User: What surface of the target does this binder cover? The target is a VRR-NUC domain-containing protein from Alphaproteobacteria, and the design is a 92-residue minibinder.

Target: MADDLPEALKGGAKPKKVHTVSPAASEHQIQCAVARFLDLALDGVPNCIWWAVPNGGFRDVRTASKLKAEGVKPGVSDIMILWGGRLICIELKTAKGRQSPEQKEWADDATMAGAAYYVARSVEQVEEFLSTAGLPLRARTKSAAGRSPTNSK

Starting binder: SDRILRFLEEESEGLPPRAREIFQQAIQIFKNSSPEEIEKNQEEFEEKLNALMSKAVKAEKNVGDIIYTYALFYALAALMFGGDGVRLSVRQ

This is the structural model for those sequences.
Amino acid sequence: MADDLPEALKGGAKPKKVHTVSPAASEHQIQCAVARFLDLALDGVPNCIWWAVPNGGFRDVRTASKLKAEGVKPGVSDIMILWGGRLICIELKTAKGRQSPEQKEWADDATMAGAAYYVARSVEQVEEFLSTAGLPLRARTKSAAGRSPTNSK
Amino acid sequence: SDRILRFLEEESEGLPPRAREIFQQAIQIFKNSSPEEIEKNQEEFEEKLNALMSKAVKAEKNVGDIIYTYALFYALAALMFGGDGVRLSVRQ
């Protein structure tokens, strides 16, 4: 049972493989895209502040050893929005990612506290969740599914 | 950043007195430290902030107060240690 080597290993071609190893978006790529969207969509929304929670240490790197060393509460959502005193928590996942037990506990606690809690796997889902929450978004994704009623085109 | 910090100070008025007092201590650490000092000693500042956050959370009994205390401390952490890719956006 001999398997062929992946194309990248056969050629040893380093320049084309910097951060493009996987065609599926990583959680980090999703987080970056969501952050850019939020900068535009929440710009000028009154009484609104948002931030990424530094879950893997405060240098945008997540490691189990760093979380333990810093005493950071495990399972806290990736993104938080405070709008008019209302807390909205957004957990970001890849298409196949699952919540950990600690994330489910945070979700339950946040919900009990009256915060909104969402799991989002794309920028479009974030847009939809925030629209449903009543945020007056100042930008829209280019997805046709999120823009208008079906009879607009 | 002064506008964002004032926003956090105002939001902290909604915390119970003990957690509010502890959060305000954390704000003073941020105000009294230069960005260069924080970056040079980042691990020390992270440990200090986490200790204050733990103390403030332990002072709370209500789940809502606990969750909002975490949220405000993480907002301050993002302001203090925010690097690439994360922004606080505040208007008004």

Model: It covers a largely hydrophobic stretch of strands, including target I49, W51 and L87, and reaches the helices bearing D39, F58 and W106. Binder helix 5 and the short strand after it supply most of the contact, helped by helices 1 and 4. Every structure and binding effect here is computed rather than measured.

User: Would the Y68R/V86M/L88I mutant be a stronger or a weaker candidate for binding?

Model: Far weaker, by prediction, with no reliable placement on the target. In the parent sequence, Y68 in helix 5 lies against target L87 and hydrogen-bonds to the backbone of G85 and L87. On the binder strand, V86 and L88 cover target W51. Putting a charge beside a leucine may be costly, but the changes aren't separated.

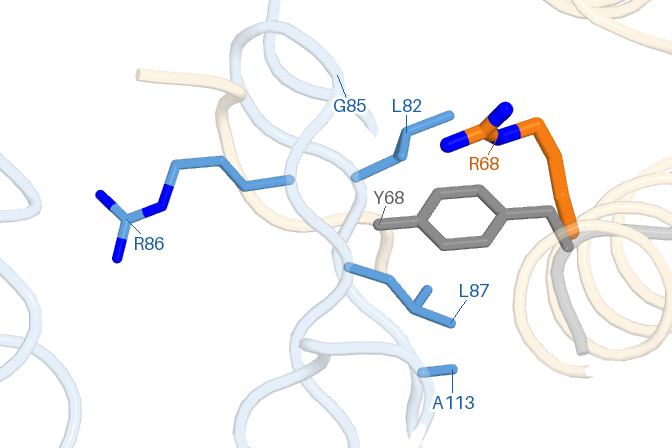
Y68R overlaid on the parent's pose near target G85 and L87, with the old side chain gray, the new one orange and target residues blue. Each close-up shows one of several predicted models, with close polar atoms joined by dashes; the text goes by what most predictions agree on, which may be fewer bonds.

User: What does E46D do to affinity?

Model: It is predicted to lower it sharply. E46 in helix 4 rests on target F58, though near the like charge of target E70. The shorter aspartate only grazes target F58 and T63, and binder R91 loses its salt bridge to target D43. Reach may matter here.

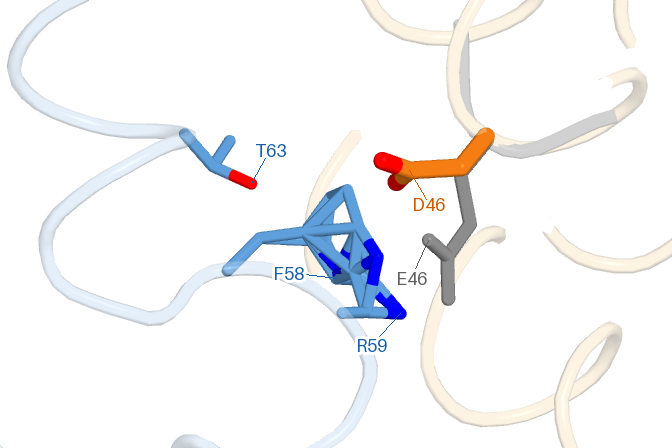
E46D near target F58, R59 and T63, with the old binder overlaid on the new pose.

User: Should I expect S89T to leave binding intact, or change it?

Model: Expect it to stay about intact, so the parent sequence stands. S89, just past the binder strand, hydrogen-bonds to target D39. Threonine instead bonds to the backbone of target L42, V45 and C48, while binder R91 loses its salt bridge. The gains and losses may cancel.

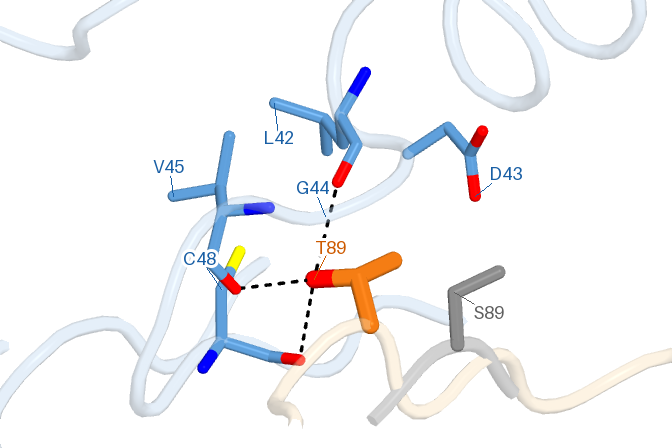
S89T near target L42, V45 and C48, with the old binder overlaid on the new pose.

User: Is R87V a stronger or a weaker candidate?

Model: Much weaker, the prediction says. R87 on the binder strand lies against target D39, and the mutant has no dependable bound arrangement. A long, positive side chain probably suits that acidic neighbor better than a short, nonpolar one.

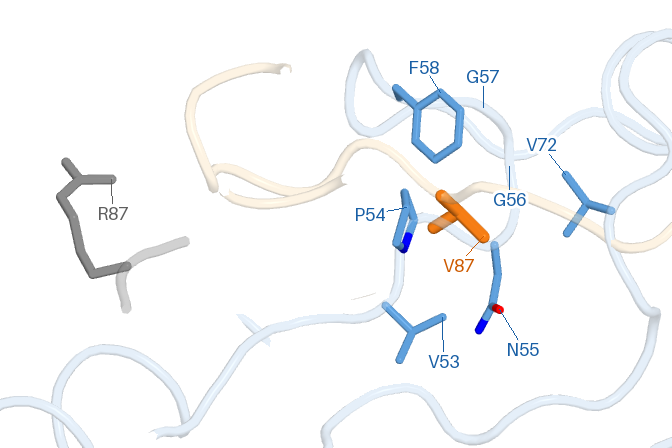
R87V overlaid on the parent's pose, with target V53, P54 and F58.

User: How does A77E affect affinity?

Model: It raises predicted affinity, and this mutant becomes the parent sequence. A77 in helix 5 touches target F58, whereas glutamate just brushes target P54. Binder F81 also leaves target F58, and binder R91 loses its salt bridge, so the contacts don't explain the gain.

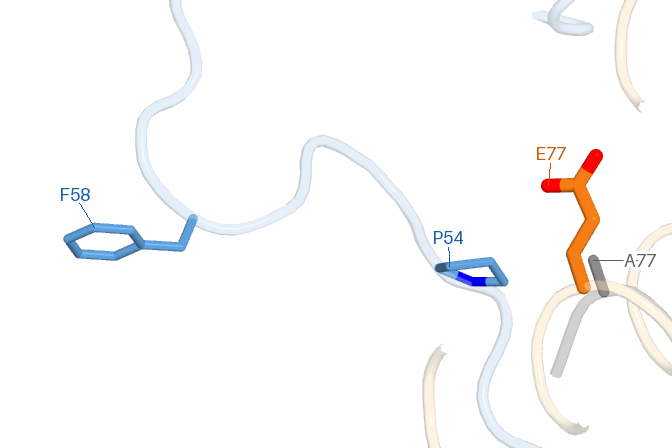
A77E beside target P54 and F58.

User: Does F7Y/E11D/L88F/S89A leave binding intact, or alter it?

Model: It alters predicted binding, much for the worse, and no trustworthy complex emerges. In the parent, helix 1 sets F7 on target I49 and E11 on target L82. Binder L88 also meets I49, and binder S89 hydrogen-bonds to the backbone of target G44 and V45. Losing that hydroxyl or crowding I49 could each be responsible.

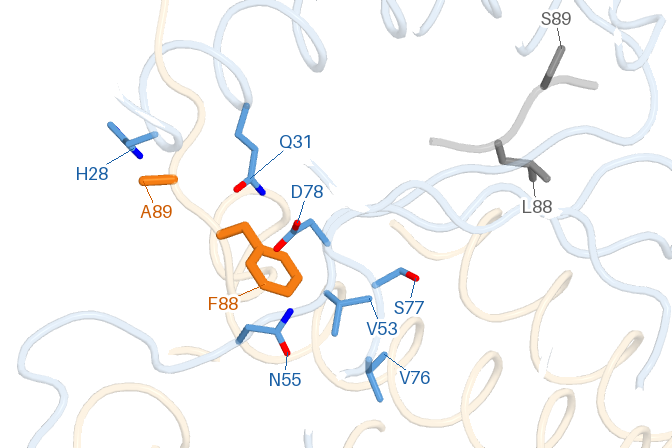
S89A and L88F overlaid on the parent's pose, with target H28, Q31, V53 and V76.

User: Would V86I/R87K/S89T make a stronger or a weaker candidate?

Model: Stronger, as modelled, and all three changes carry forward. Binder I86 still covers target I49 and W51, and K87 keeps the parent's salt bridge to target D39 and backbone pairing with W50. New backbone hydrogen bonds join binder T89 to target G44 and binder G85 to target A52. The longer pairing may explain the gain, though no single change can claim it, and S89T alone is neutral in the starting design.

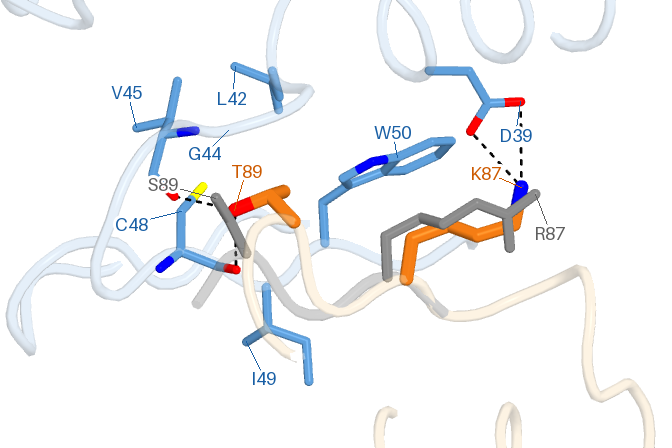
S89T and R87K with target D39, G44, C48 and W50.

User: What happens to affinity with A71Y?

Model: Computed affinity falls steeply. A71 in helix 5 sits against target L87, and with tyrosine there the binder finds no convincing fit. The helix probably lies too close to the target to admit a ring.

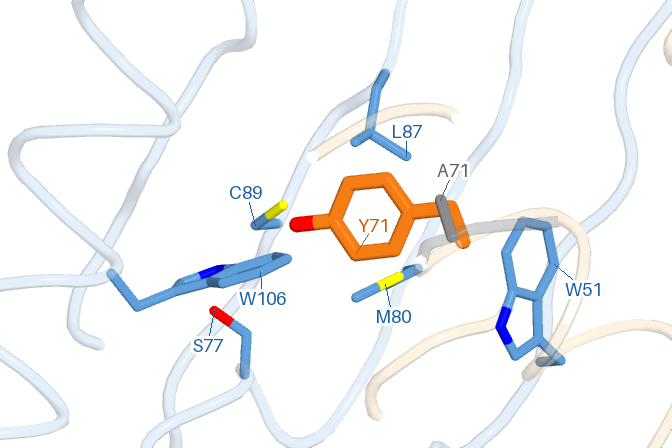
A71Y overlaid on the parent's pose near target W51, M80, L87 and W106.

User: Should I expect I4M to preserve binding, or change it?

Model: Expect a large change for the worse. I4 in helix 1 only skims target I49, and methionine contacts it more fully. However, binder L88 loses I49, and the backbone bonds to target A52 and G44 disappear. Methionine may gain its contact at the strand's expense.

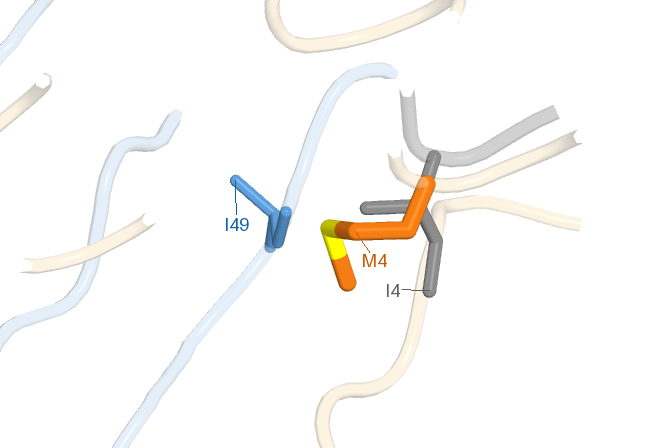
I4M beside target I49.

User: Is N50F/Y70I/G85N/V90G a stronger or a weaker candidate?

Model: Stronger, by prediction, and it becomes the parent sequence. N50 in helix 4 hardly reaches target E70 and V72, while phenylalanine nestles among target F58, R62, L67, E70 and V72. Binder E46, L49 and M53 also gain contact with F58. In helix 5, I70 keeps the tyrosine's contacts with target K73 and W106. Flanking the strand, N85 retains the backbone bond to target A52, and G90 trades contact with target G44 for a backbone bond to V45. Burying the new ring plausibly helps, though the other changes may contribute.

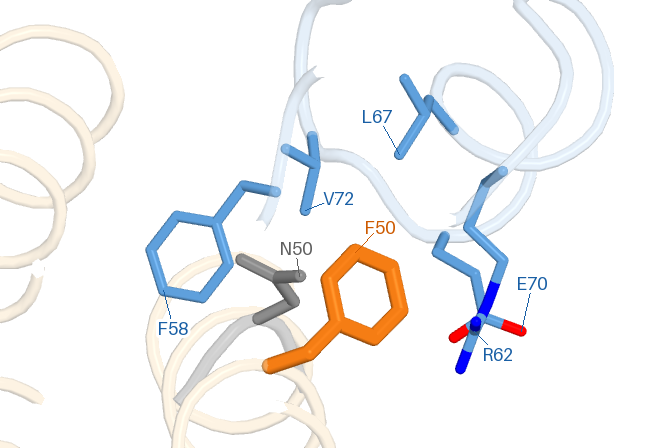
N50F among target F58, R62, L67, E70 and V72.

User: What does F7M/L49F/I86M do to affinity?

Model: It lowers predicted affinity. Binder M7 keeps target N47 and I49 and adds C48, but F49 in helix 4 loses the leucine's hold on target F58. Binder M86 leaves target I49 and scarcely meets W51, while the bond to target A52 and the salt bridge to D39 vanish. A loosened strand is one possible cause.

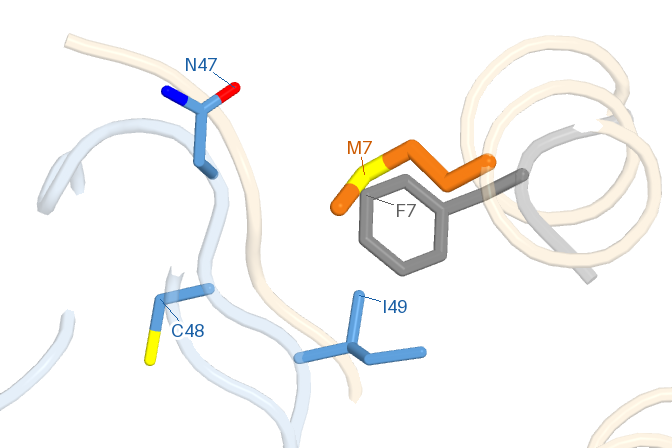
F7M beside target N47, C48 and I49.

User: Would F7L/A71M/A78I/N85L leave binding as it is, or shift it?

Model: It shifts predicted binding far downward, leaving no credible docking. In the parent, binder F7 meets target N47 and I49, and N85 pairs with target A52. Binder A71 and A78 face target L87 and W51, respectively. Enlarging those alanines may push helix 5 away, which would agree with A71Y, but this mutant can't isolate that.

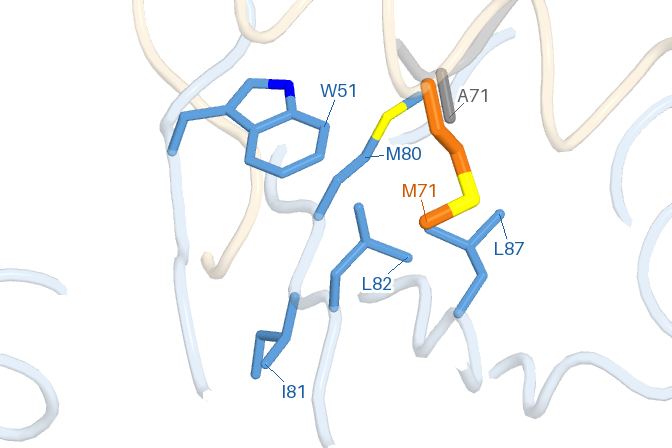
A71M overlaid on the parent's pose near target W51, M80 and L87.

User: Does L8A give a stronger or a weaker candidate?

Model: A far weaker one, as computed. L8 in helix 1 only brushes target I49, and alanine makes no lasting contact. Binder F7, E46 and M53 lose target N47, F58 and V72, respectively. The direct contact hardly explains so large a drop, so perhaps the leucine supports the binder's own fold.

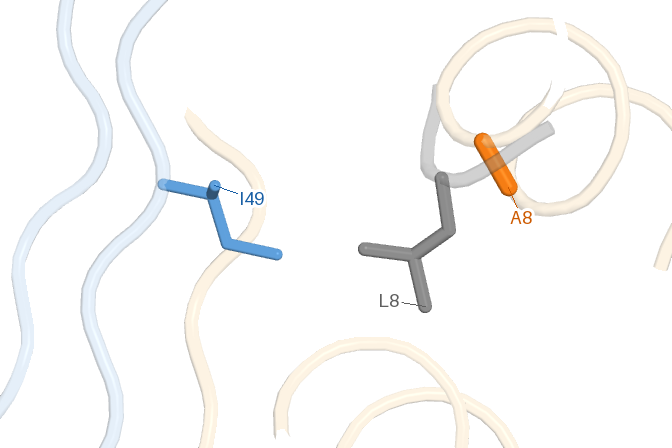
L8A near target I49.

User: How does affinity respond to F50D?

Model: It is predicted to drop sharply. Of the ring's target partners, aspartate keeps only L67, and binder L49 and M53 come off target F58. A new salt bridge from binder E46 to target R59 evidently doesn't compensate. This single change suggests that the patch prefers a large nonpolar group to a small acid.

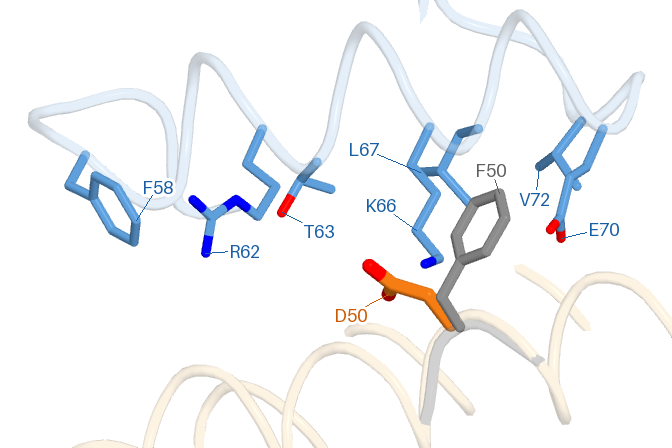
F50D among target F58, R62, L67, E70 and V72.

User: Should I expect E46A/F50D/Y74V/I86V to leave binding intact, or change it?

Model: Expect it to become much worse, with no well-defined complex. In the parent, binder E46, F50 and Y74 all touch target F58. Y74, in helix 5, also covers target V53 and V76, and I86 covers target I49 and W51. Every change shrinks a side chain, probably stripping away packing. F50D is damaging alone, so the others' share is unclear.

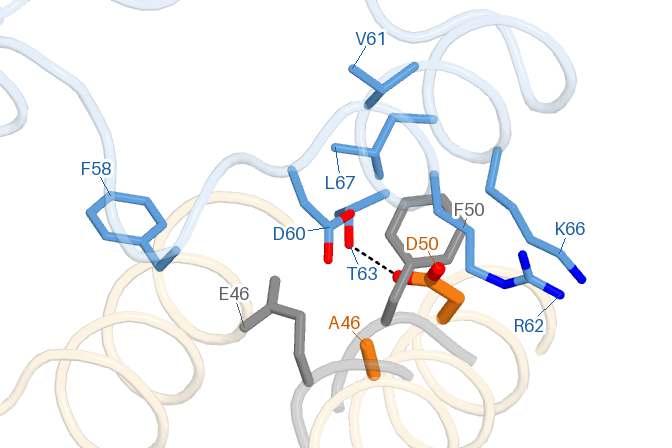
F50D and E46A overlaid on the parent's pose near target F58, R62 and L67.

User: Which design comes out best overall?

Model: The one carrying A77E, V86I/R87K/S89T and N50F/Y70I/G85N/V90G. It is predicted to bind far better than the start, with a confidently modelled interface.

Final binder: SDRILRFLEEESEGLPPRAREIFQQAIQIFKNSSPEEIEKNQEEFEEKLFALMSKAVKAEKNVGDIIYTIALFYALEALMFGGDNIKLTGRQ

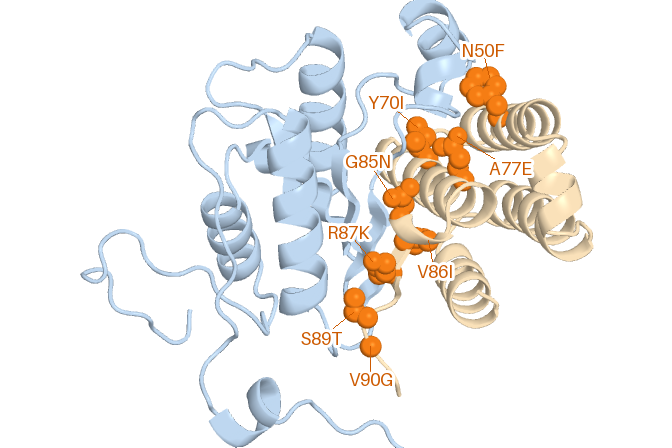
The whole final complex, with the target pale blue, the binder pale orange and side chains that differ from the start as orange spheres.

User: What does this target want from a binder?

Model: The predictions favor backbone pairing between binder positions 85 to 90 and target G44, V45, C48, W50 and A52. Along that stretch, they favor a branched hydrophobic residue at 86 over target I49 and W51, a positive one at 87 beside target D39, and a hydroxyl at 89.

They also favor surrounding target F58 with a large nonpolar ring at binder position 50, supported by binder L49, M53 and Y74. Glutamates suit binder positions 46 and 77, and in the final model both hydrogen-bond to the backbone of F58. Helix 5 also sets I67 against target W106, and Y68 and a small A71 against target L87.

The predictions argue against bulk at binder position 71, aspartate at 46 or 50, and valine at 87. They also disfavor I4M and L8A, even though the original residues hardly touch the target.